Editing a minibinder against a Bacteroidota glyoxalase

The binder covered a mostly helical patch of this Bacteroidota glyoxalase, where tyrosine, threonine and leucine side chains offered a packing surface flanked by lysines. All structures and binding outcomes here were computed predictions, and none was measured experimentally.

Target sequence: MHLNRTEIRPLIKGIDMGLNKSLEEDFQNKTLRPIIKMQHDLLVAYFKDYLISKKCKFEPLSNSKKQDYISTLFKKDHAFKLELRGLIVGHFTTDEFAVYCQRKSDFNKRIVGMIQERISSVLDVI

Starting binder, 73 residues: QWAQFERFINVLKGSLTKSQLQNLEFGYNPDGDDDDDDDKFKSLAEMLEFLKIIYPSDFTKAQWAELERIAAQ

Computed backbone of the complex, before any changes:
Amino acid sequence: MHLNRTEIRPLIKGIDMGLNKSLEEDFQNKTLRPIIKMQHDLLVAYFKDYLISKKCKFEPLSNSKKQDYISTLFKKDHAFKLELRGLIVGHFTTDEFAVYCQRKSDFNKRIVGMIQERISSVLDVI
Amino acid sequence: QWAQFERFINVLKGSLTKSQLQNLEFGYNPDGDDDDDDDKFKSLAEMLEFLKIIYPSDFTKAQWAELERIAAQ
Repeated sequence: MHLNRTEIRPLIKGIDMGLNKSLEEDFQNKTLRPIIKMQHDLLVAYFKDYLISKKCKFEPLSNSKKQDYISTLFKKDHAFKLELRGLIVGHFTTDEFAVYCQRKSDFNKRIVGMIQERISSVLDVI
Repeated sequence: QWAQFERFINVLKGSLTKSQLQNLEFGYNPDGDDDDDDDKFKSLAEMLEFLKIIYPSDFTKAQWAELERIAAQ
């Protein structure tokens, strides 16, 4: 017996279970948040490895310069954003992928923004 | 305009990998629609600012001077 890929996802406390949520809010709350939380350690590890590939001496940077660097990556580095989205999209069921494709541009922006917020929240320990 | 871009990329080849260069080439869209391409570089000046932040130690003084000269044209 194989586990359904959704069965390994964490529960998210405080999710609004309202039935009148938009498609985008519903997908964010029921699909994106659980997957992004599940992927937290990998996202942090990926970010650290990406800095090494850039030969970036990130640790000694001031917090202001760390924020500038992260903002620049999430805004302008296409390969960085594409690979991060892959770490999340790869966990979709085919039904979830169909929903994602209905608003792909919007969901891509949400995924990238949610990951950026998550990485920014741990800058002090990177 | 595209000839200027090619000269800019040729300077970068001395320090960046092929995949890093392809990432920049994908991102360069000076003729693009502003609404759909906010995350693209609209000029070499923008690309230069990205390089200064992301690759600050990857180019020699001579390479930086040449990139500045090309971007100012």

Each round edited the best design so far, called the parent. Target residues are always marked as such, and all others belong to the binder.

Round 1. The edits were F26E, D39S and I53F. F26, on helix 2, had rested on target H78, loop residue D39 had formed a salt bridge with target K81, and I53, on helix 3, had lain against target Y69 and T72. When these went in, predicted affinity fell sharply. The variant could not be placed reliably. Lost packing, a lost charge pair or a crowded ring could each have been responsible.

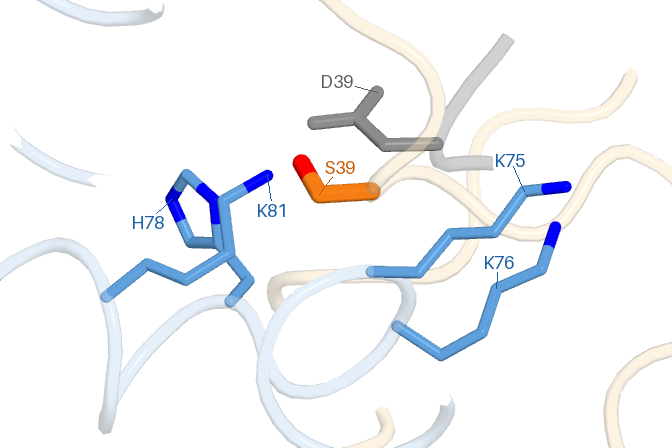
D39S near target K75, K76, H78 and K81, with the old side chain gray, the new one orange and target residues blue. Throughout, dashed lines are the polar contacts of just the one model drawn; some don't hold up in repeat predictions, and the text doesn't count them.

Round 2. N23T, F26V and I53V put small branched side chains at the contacts with target H78, Y69 and T72, and at N23 on helix 2, which had hydrogen-bonded to target D77 and the target A79 backbone. The variant seemed, in prediction, to bind less strongly than the parent. Its position was uncertain, perhaps because the shorter side chains could not reach their partners.

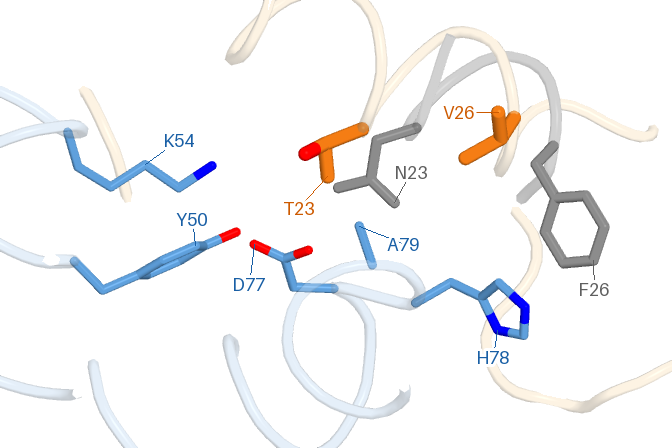
N23T and F26V with target D77, H78 and A79.

Round 3. Next came Q20K, D38T and I54Q. Q20 had grazed target S53 and K54, the D38 backbone had hydrogen-bonded to target K76, and I54, on helix 3, had nestled among target K54, Y69, T72 and L73. Under these edits, predicted binding was far worse. No dependable complex emerged. I suspect the polar amide at 54 suited that greasy site poorly, though K20 may also have repelled target K54.

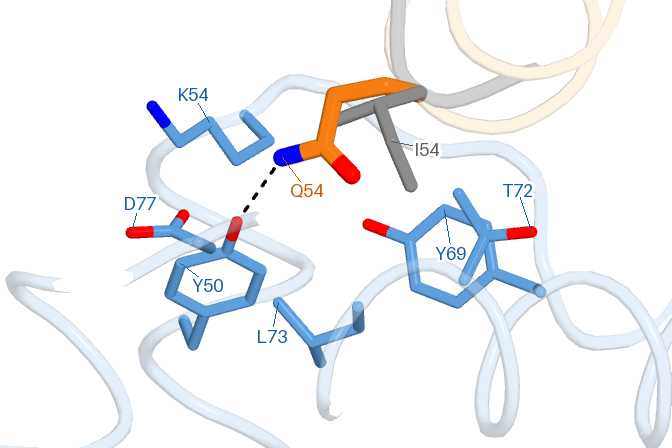
I54Q among target K54, Y69, T72 and L73.

Round 4. Q1G, D33E and D58F all lay in loops. Q1 and D33 had made no lasting contact, while D58 had just brushed target K54. With these in the binder, predicted affinity rose, and the variant became the parent. F58 lay against target K54 and K55. Lysine has a long hydrocarbon stem that can support a ring, so D58F was the likeliest contributor, although it was not tested alone.

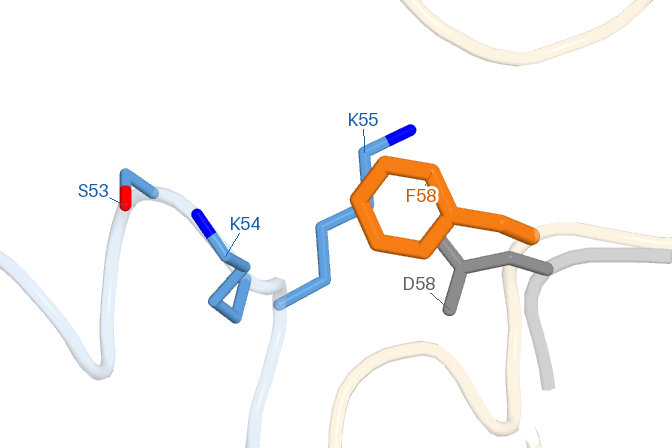
D58F beside target S53, K54 and K55.

Round 5. Q20N, D38N and F58Q altered a glancing contact with target K54, the residue whose backbone bonded to target K76, and the newly added ring. This variant appeared in the prediction to bind far less strongly than the parent. It had no well-defined placement. Removing the ring plausibly cost packing, but the other edits may have shared the blame.

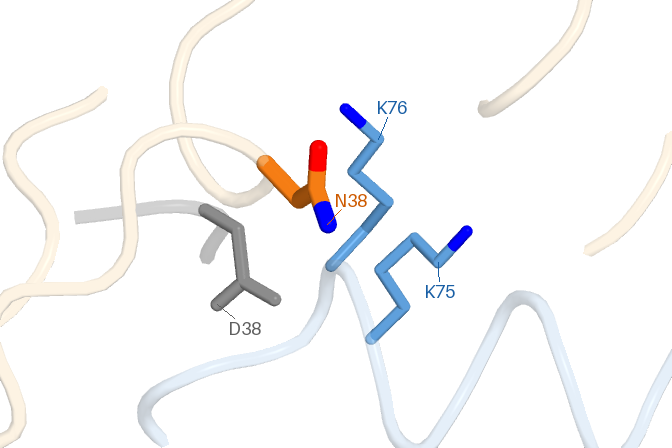
D38N near target K75 and K76.

Round 6. D38P and D39Y changed the loop that met target K76 and K81, while I53R changed the contact with target Y69 and T72. Under this set, modelled binding was much worse. The binding geometry was unresolved. Proline could have distorted the loop, and trading two acids away while adding arginine probably sat badly with a lysine-rich surface.

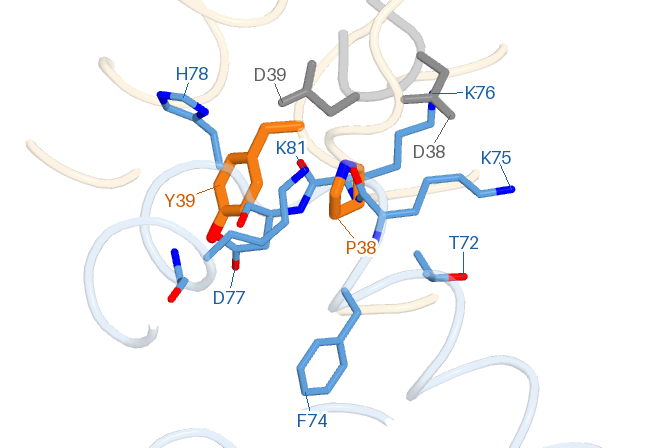
D39Y and D38P near target K75, K76, H78 and K81, with the variant laid onto the earlier design's pose.

Round 7. The edits were N23T, D39G and S57T. N23 had bonded to target D77 and A79, D39 had paired with target K81, and loop residue S57 had skimmed target K54 and K55. Once they were introduced, computed affinity dropped steeply. As with N23T in round 2, no trustworthy pose remained. That hinted that the asparagine's hydrogen bonds mattered, though glycine also removed a charge and may have loosened the loop.

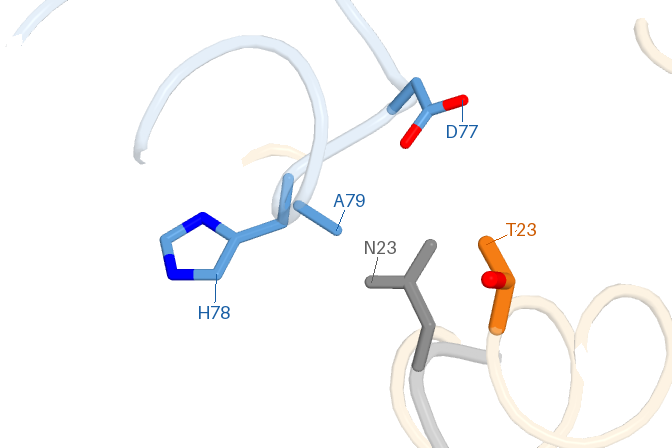
N23T beside target D77, H78 and A79.

Round 8. F26E, E46D and S57N replaced the ring on target H78, a helix 3 glutamate bridged to target K76, and the serine near target K55. The variant seemed to bind about as strongly as the parent in prediction, and was not kept. D46 retained the salt bridge, N57 hydrogen-bonded to the target K55 backbone, and I54 reached target Y50. However, E26 made no steady contact and N23 stopped packing against target A79, so gains and losses may have cancelled.

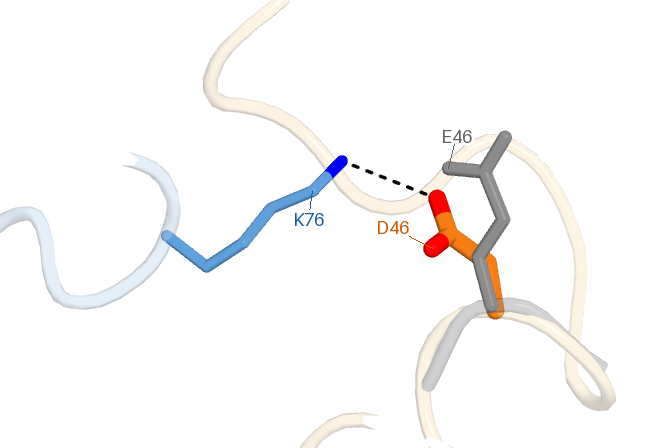
E46D with target K76.

Round 9. D39N, I53A and Y55F each removed something: the charge facing target K81, the bulk against target Y69 and T72, and the hydroxyl of a loop tyrosine that had leaned on and hydrogen-bonded to target K54. Under these edits, expected binding was far worse. Without a credible complex, the contacts could not show which loss counted most.

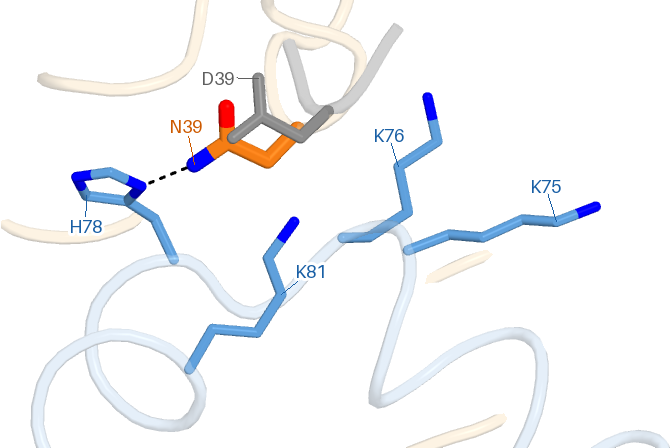
D39N near target K76, H78 and K81.

Round 10. F26V, S57P and F58H revisited the ring on target H78 and the loop beside target K54 and K55. When they went in, predicted affinity fell. V26 scarcely reached target H78, P57 rested on target K55, and H58 still met both lysines while adding a hydrogen bond to the target K54 backbone. The added contacts apparently did not repay the hydrophobic surface of two phenylalanines.

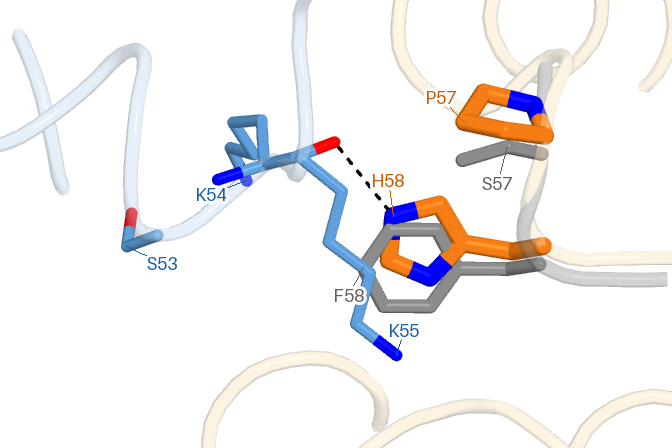
F58H and S57P beside target S53, K54 and K55.

Round 11. This round combined D39E, F50H and I53L. F50, on helix 3, had covered target T72, K76 and D77, next to I53 on target Y69 and T72, and D39 had paired with target K81. It seemed that modelled binding was much weaker than the parent's. No settled pose was found. Histidine's polarity was a plausible cause, but even the two conservative edits changed reach or shape.

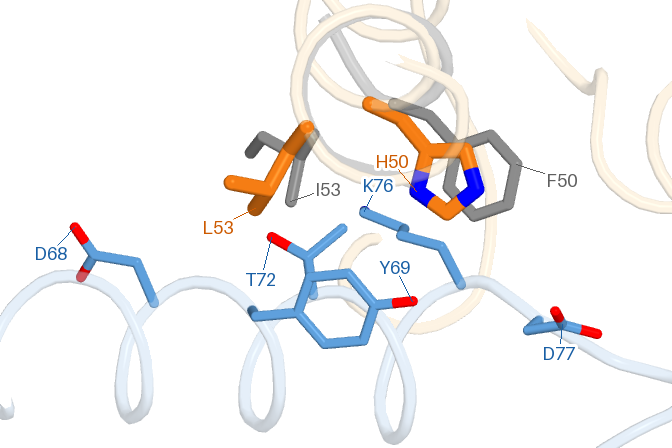
I53L and F50H with target Y69, T72, K76 and D77.

Round 12. F50Y, I53R and F58W enlarged both helix 3 residues flanking I54's contact with target T72, along with the ring on target K54 and K55. Under these larger side chains, predicted binding was far worse. The binder's placement was doubtful, and the helix 3 face may have had little room for a hydroxyl or a long charged chain.

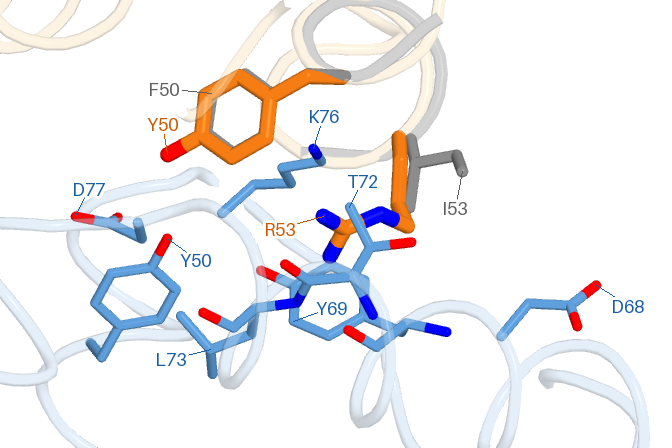
F50Y and I53R near target Y69, T72, K76 and D77, with the variant laid onto the earlier design's pose.

Round 13. F26I, S57G and F58S removed the rings on target H78 and on target K54 and K55, plus the serine side chain near those lysines. With these edits in place, computed affinity fell. I26 only grazed target H78, S58 only grazed target K54, and G57 had no stable contact. Q20 gained a hydrogen bond to the target S53 backbone, the I54 backbone gained one to target Y69, and D38 formed a salt bridge with target K75. Again, polar contacts seemed a poor exchange for aromatic packing.

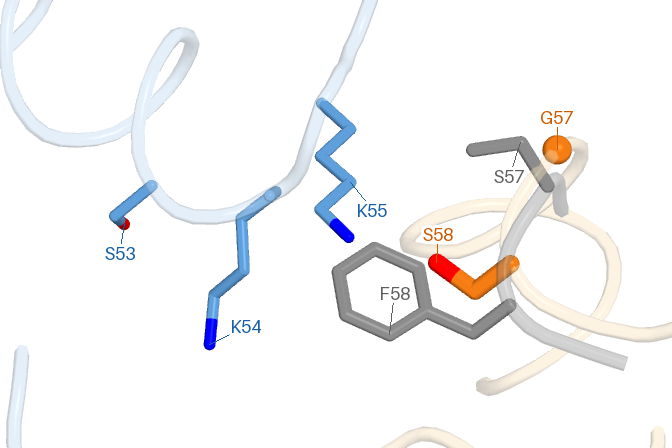
F58S and S57G beside target S53, K54 and K55.

Round 14. Q20E, I54E and F58Y all changed neighbours of target K54, with I54 also seated on target Y69, T72 and L73. The variant was predicted to bind far less strongly than the parent. It could not be positioned with confidence. The cost of burying a carboxylate at 54 was my preferred explanation, though that edit was not isolated.

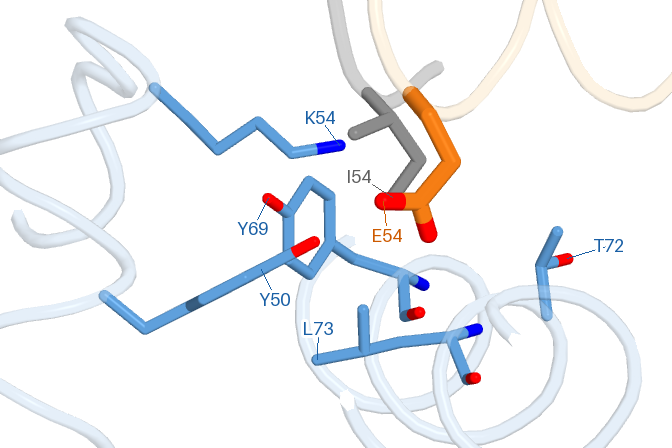
I54E among target Y50, K54, Y69, T72 and L73.

Round 15. The edits were S19A, E46D and S57N. S19, on helix 2, had no regular partner, E46 had paired with target K76, and S57 had brushed target K54 and K55. Under these edits, predicted binding was better, and this became the parent. N57 again bonded to the target K55 backbone, a likely source of the gain, while neither A19 nor D46 held a contact. Round 8 differed only in having F26E instead of S19A, suggesting that keeping F26 helped, that alanine steadied the helix, or both.

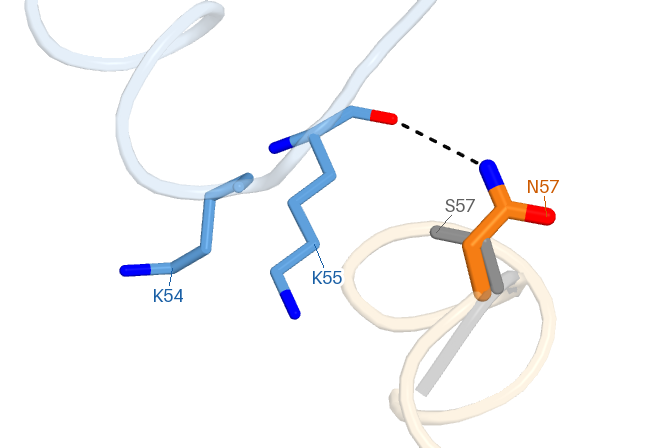
S57N beside target K54 and K55.

Round 16. Q4G, Q20D and D35E followed. Q4, on helix 1, and D35, in a loop, had made no persistent contact, while Q20, on helix 2, had lightly touched target K54. When these went in, predicted affinity rose, and all three were carried forward. D20 formed a salt bridge with target K54 and I54 picked up target Y50, whereas G4 and E35 stayed unengaged. The new charge pair was the most plausible reason.

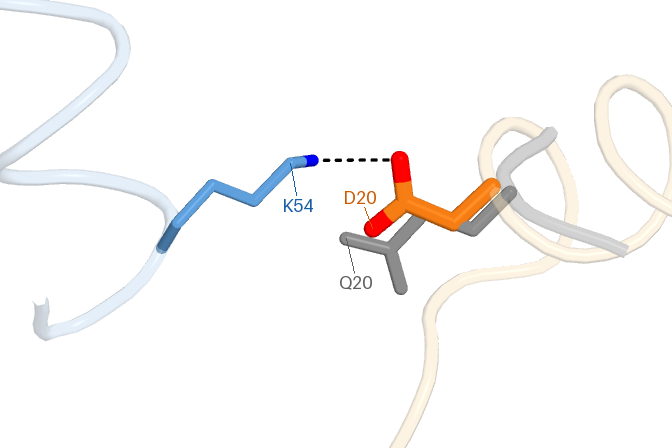
Q20D with target K54.

Round 17. K40R, F50L and I54F changed a loop residue whose backbone bonded to target K76, the ring over target T72, K76 and D77, and the isoleucine among target Y50, K54, Y69, T72 and L73. In prediction, this variant seemed to bind much less strongly than the parent. No reliable arrangement emerged. Both helix edits kept hydrophobic character, so shape probably mattered as well.

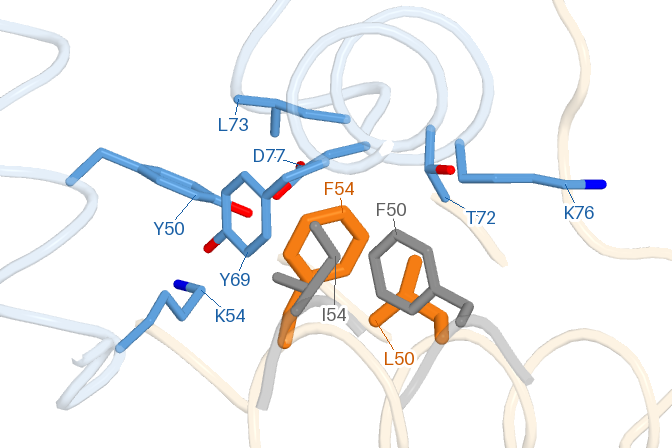
I54F and F50L with target Y50, Y69, T72, L73 and K76.

Round 18. K40M, I54T and F58Y altered the same loop residue and isoleucine, together with the ring on target K54 and K55. Under these edits, modelled binding was far worse. M40 kept its backbone bond and joined D39 in new contacts with target H78, and Y58 kept its packing and bonded to the target S53 backbone. T54 still met target Y69 and T72, with a backbone hydrogen bond to the former, but lost target Y50, K54 and L73. That underfilled site probably outweighed the additions.

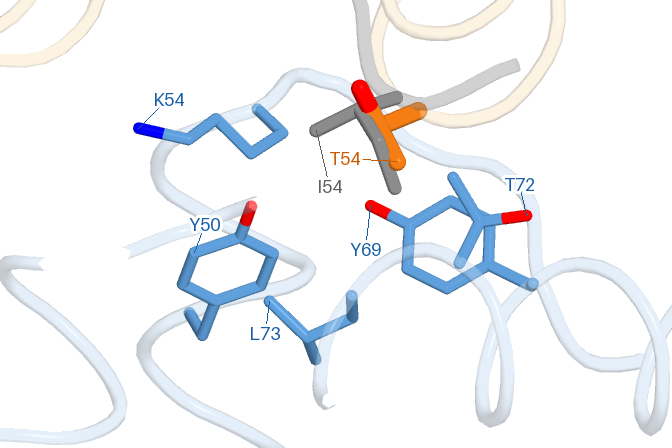
I54T among target Y50, K54, Y69, T72 and L73.

The best design came from round 16 and was predicted to bind far better than the start, with a confidently modelled interface. It carried Q1G, Q4G, S19A, Q20D, D33E, D35E, E46D, S57N and D58F.

Final sequence: GWAGFERFINVLKGSLTKADLQNLEFGYNPDGEDEDDDDKFKSLADMLEFLKIIYPNFFTKAQWAELERIAAQ

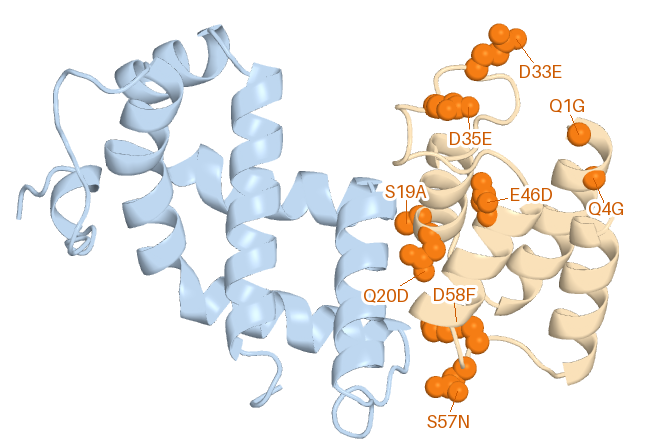
The whole final complex, with the target pale blue, the binder pale orange and side chains that differ from the start as orange spheres.

The predictions favored a closely fitted hydrophobic face on helix 3: F50 over target T72, K76 and D77, I53 on target Y69 and T72, and I54 among target Y50, K54, Y69, T72 and L73. Around target K54 and K55, they favored an aspartate at 20 for the salt bridge, aromatic rings at Y55 and F58, and an asparagine at 57 to bond with the target backbone. On the other flank, the N23 amide engaged target D77 and A79, the F26 ring covered target H78, and F41 and the backbones of D38 and K40 held target K76.

Because edits always came in groups, these assignments remain inferences. Every variant that changed D39 fared badly, for example, yet each also changed N23 or I53, and the bridge to target K81 was not among the final contacts. The clearest things to avoid, by these predictions, were polar, charged or reshaped side chains at binder positions 50, 53 and 54, and giving up the phenylalanines at 26 and 58 in return for extra polar contacts.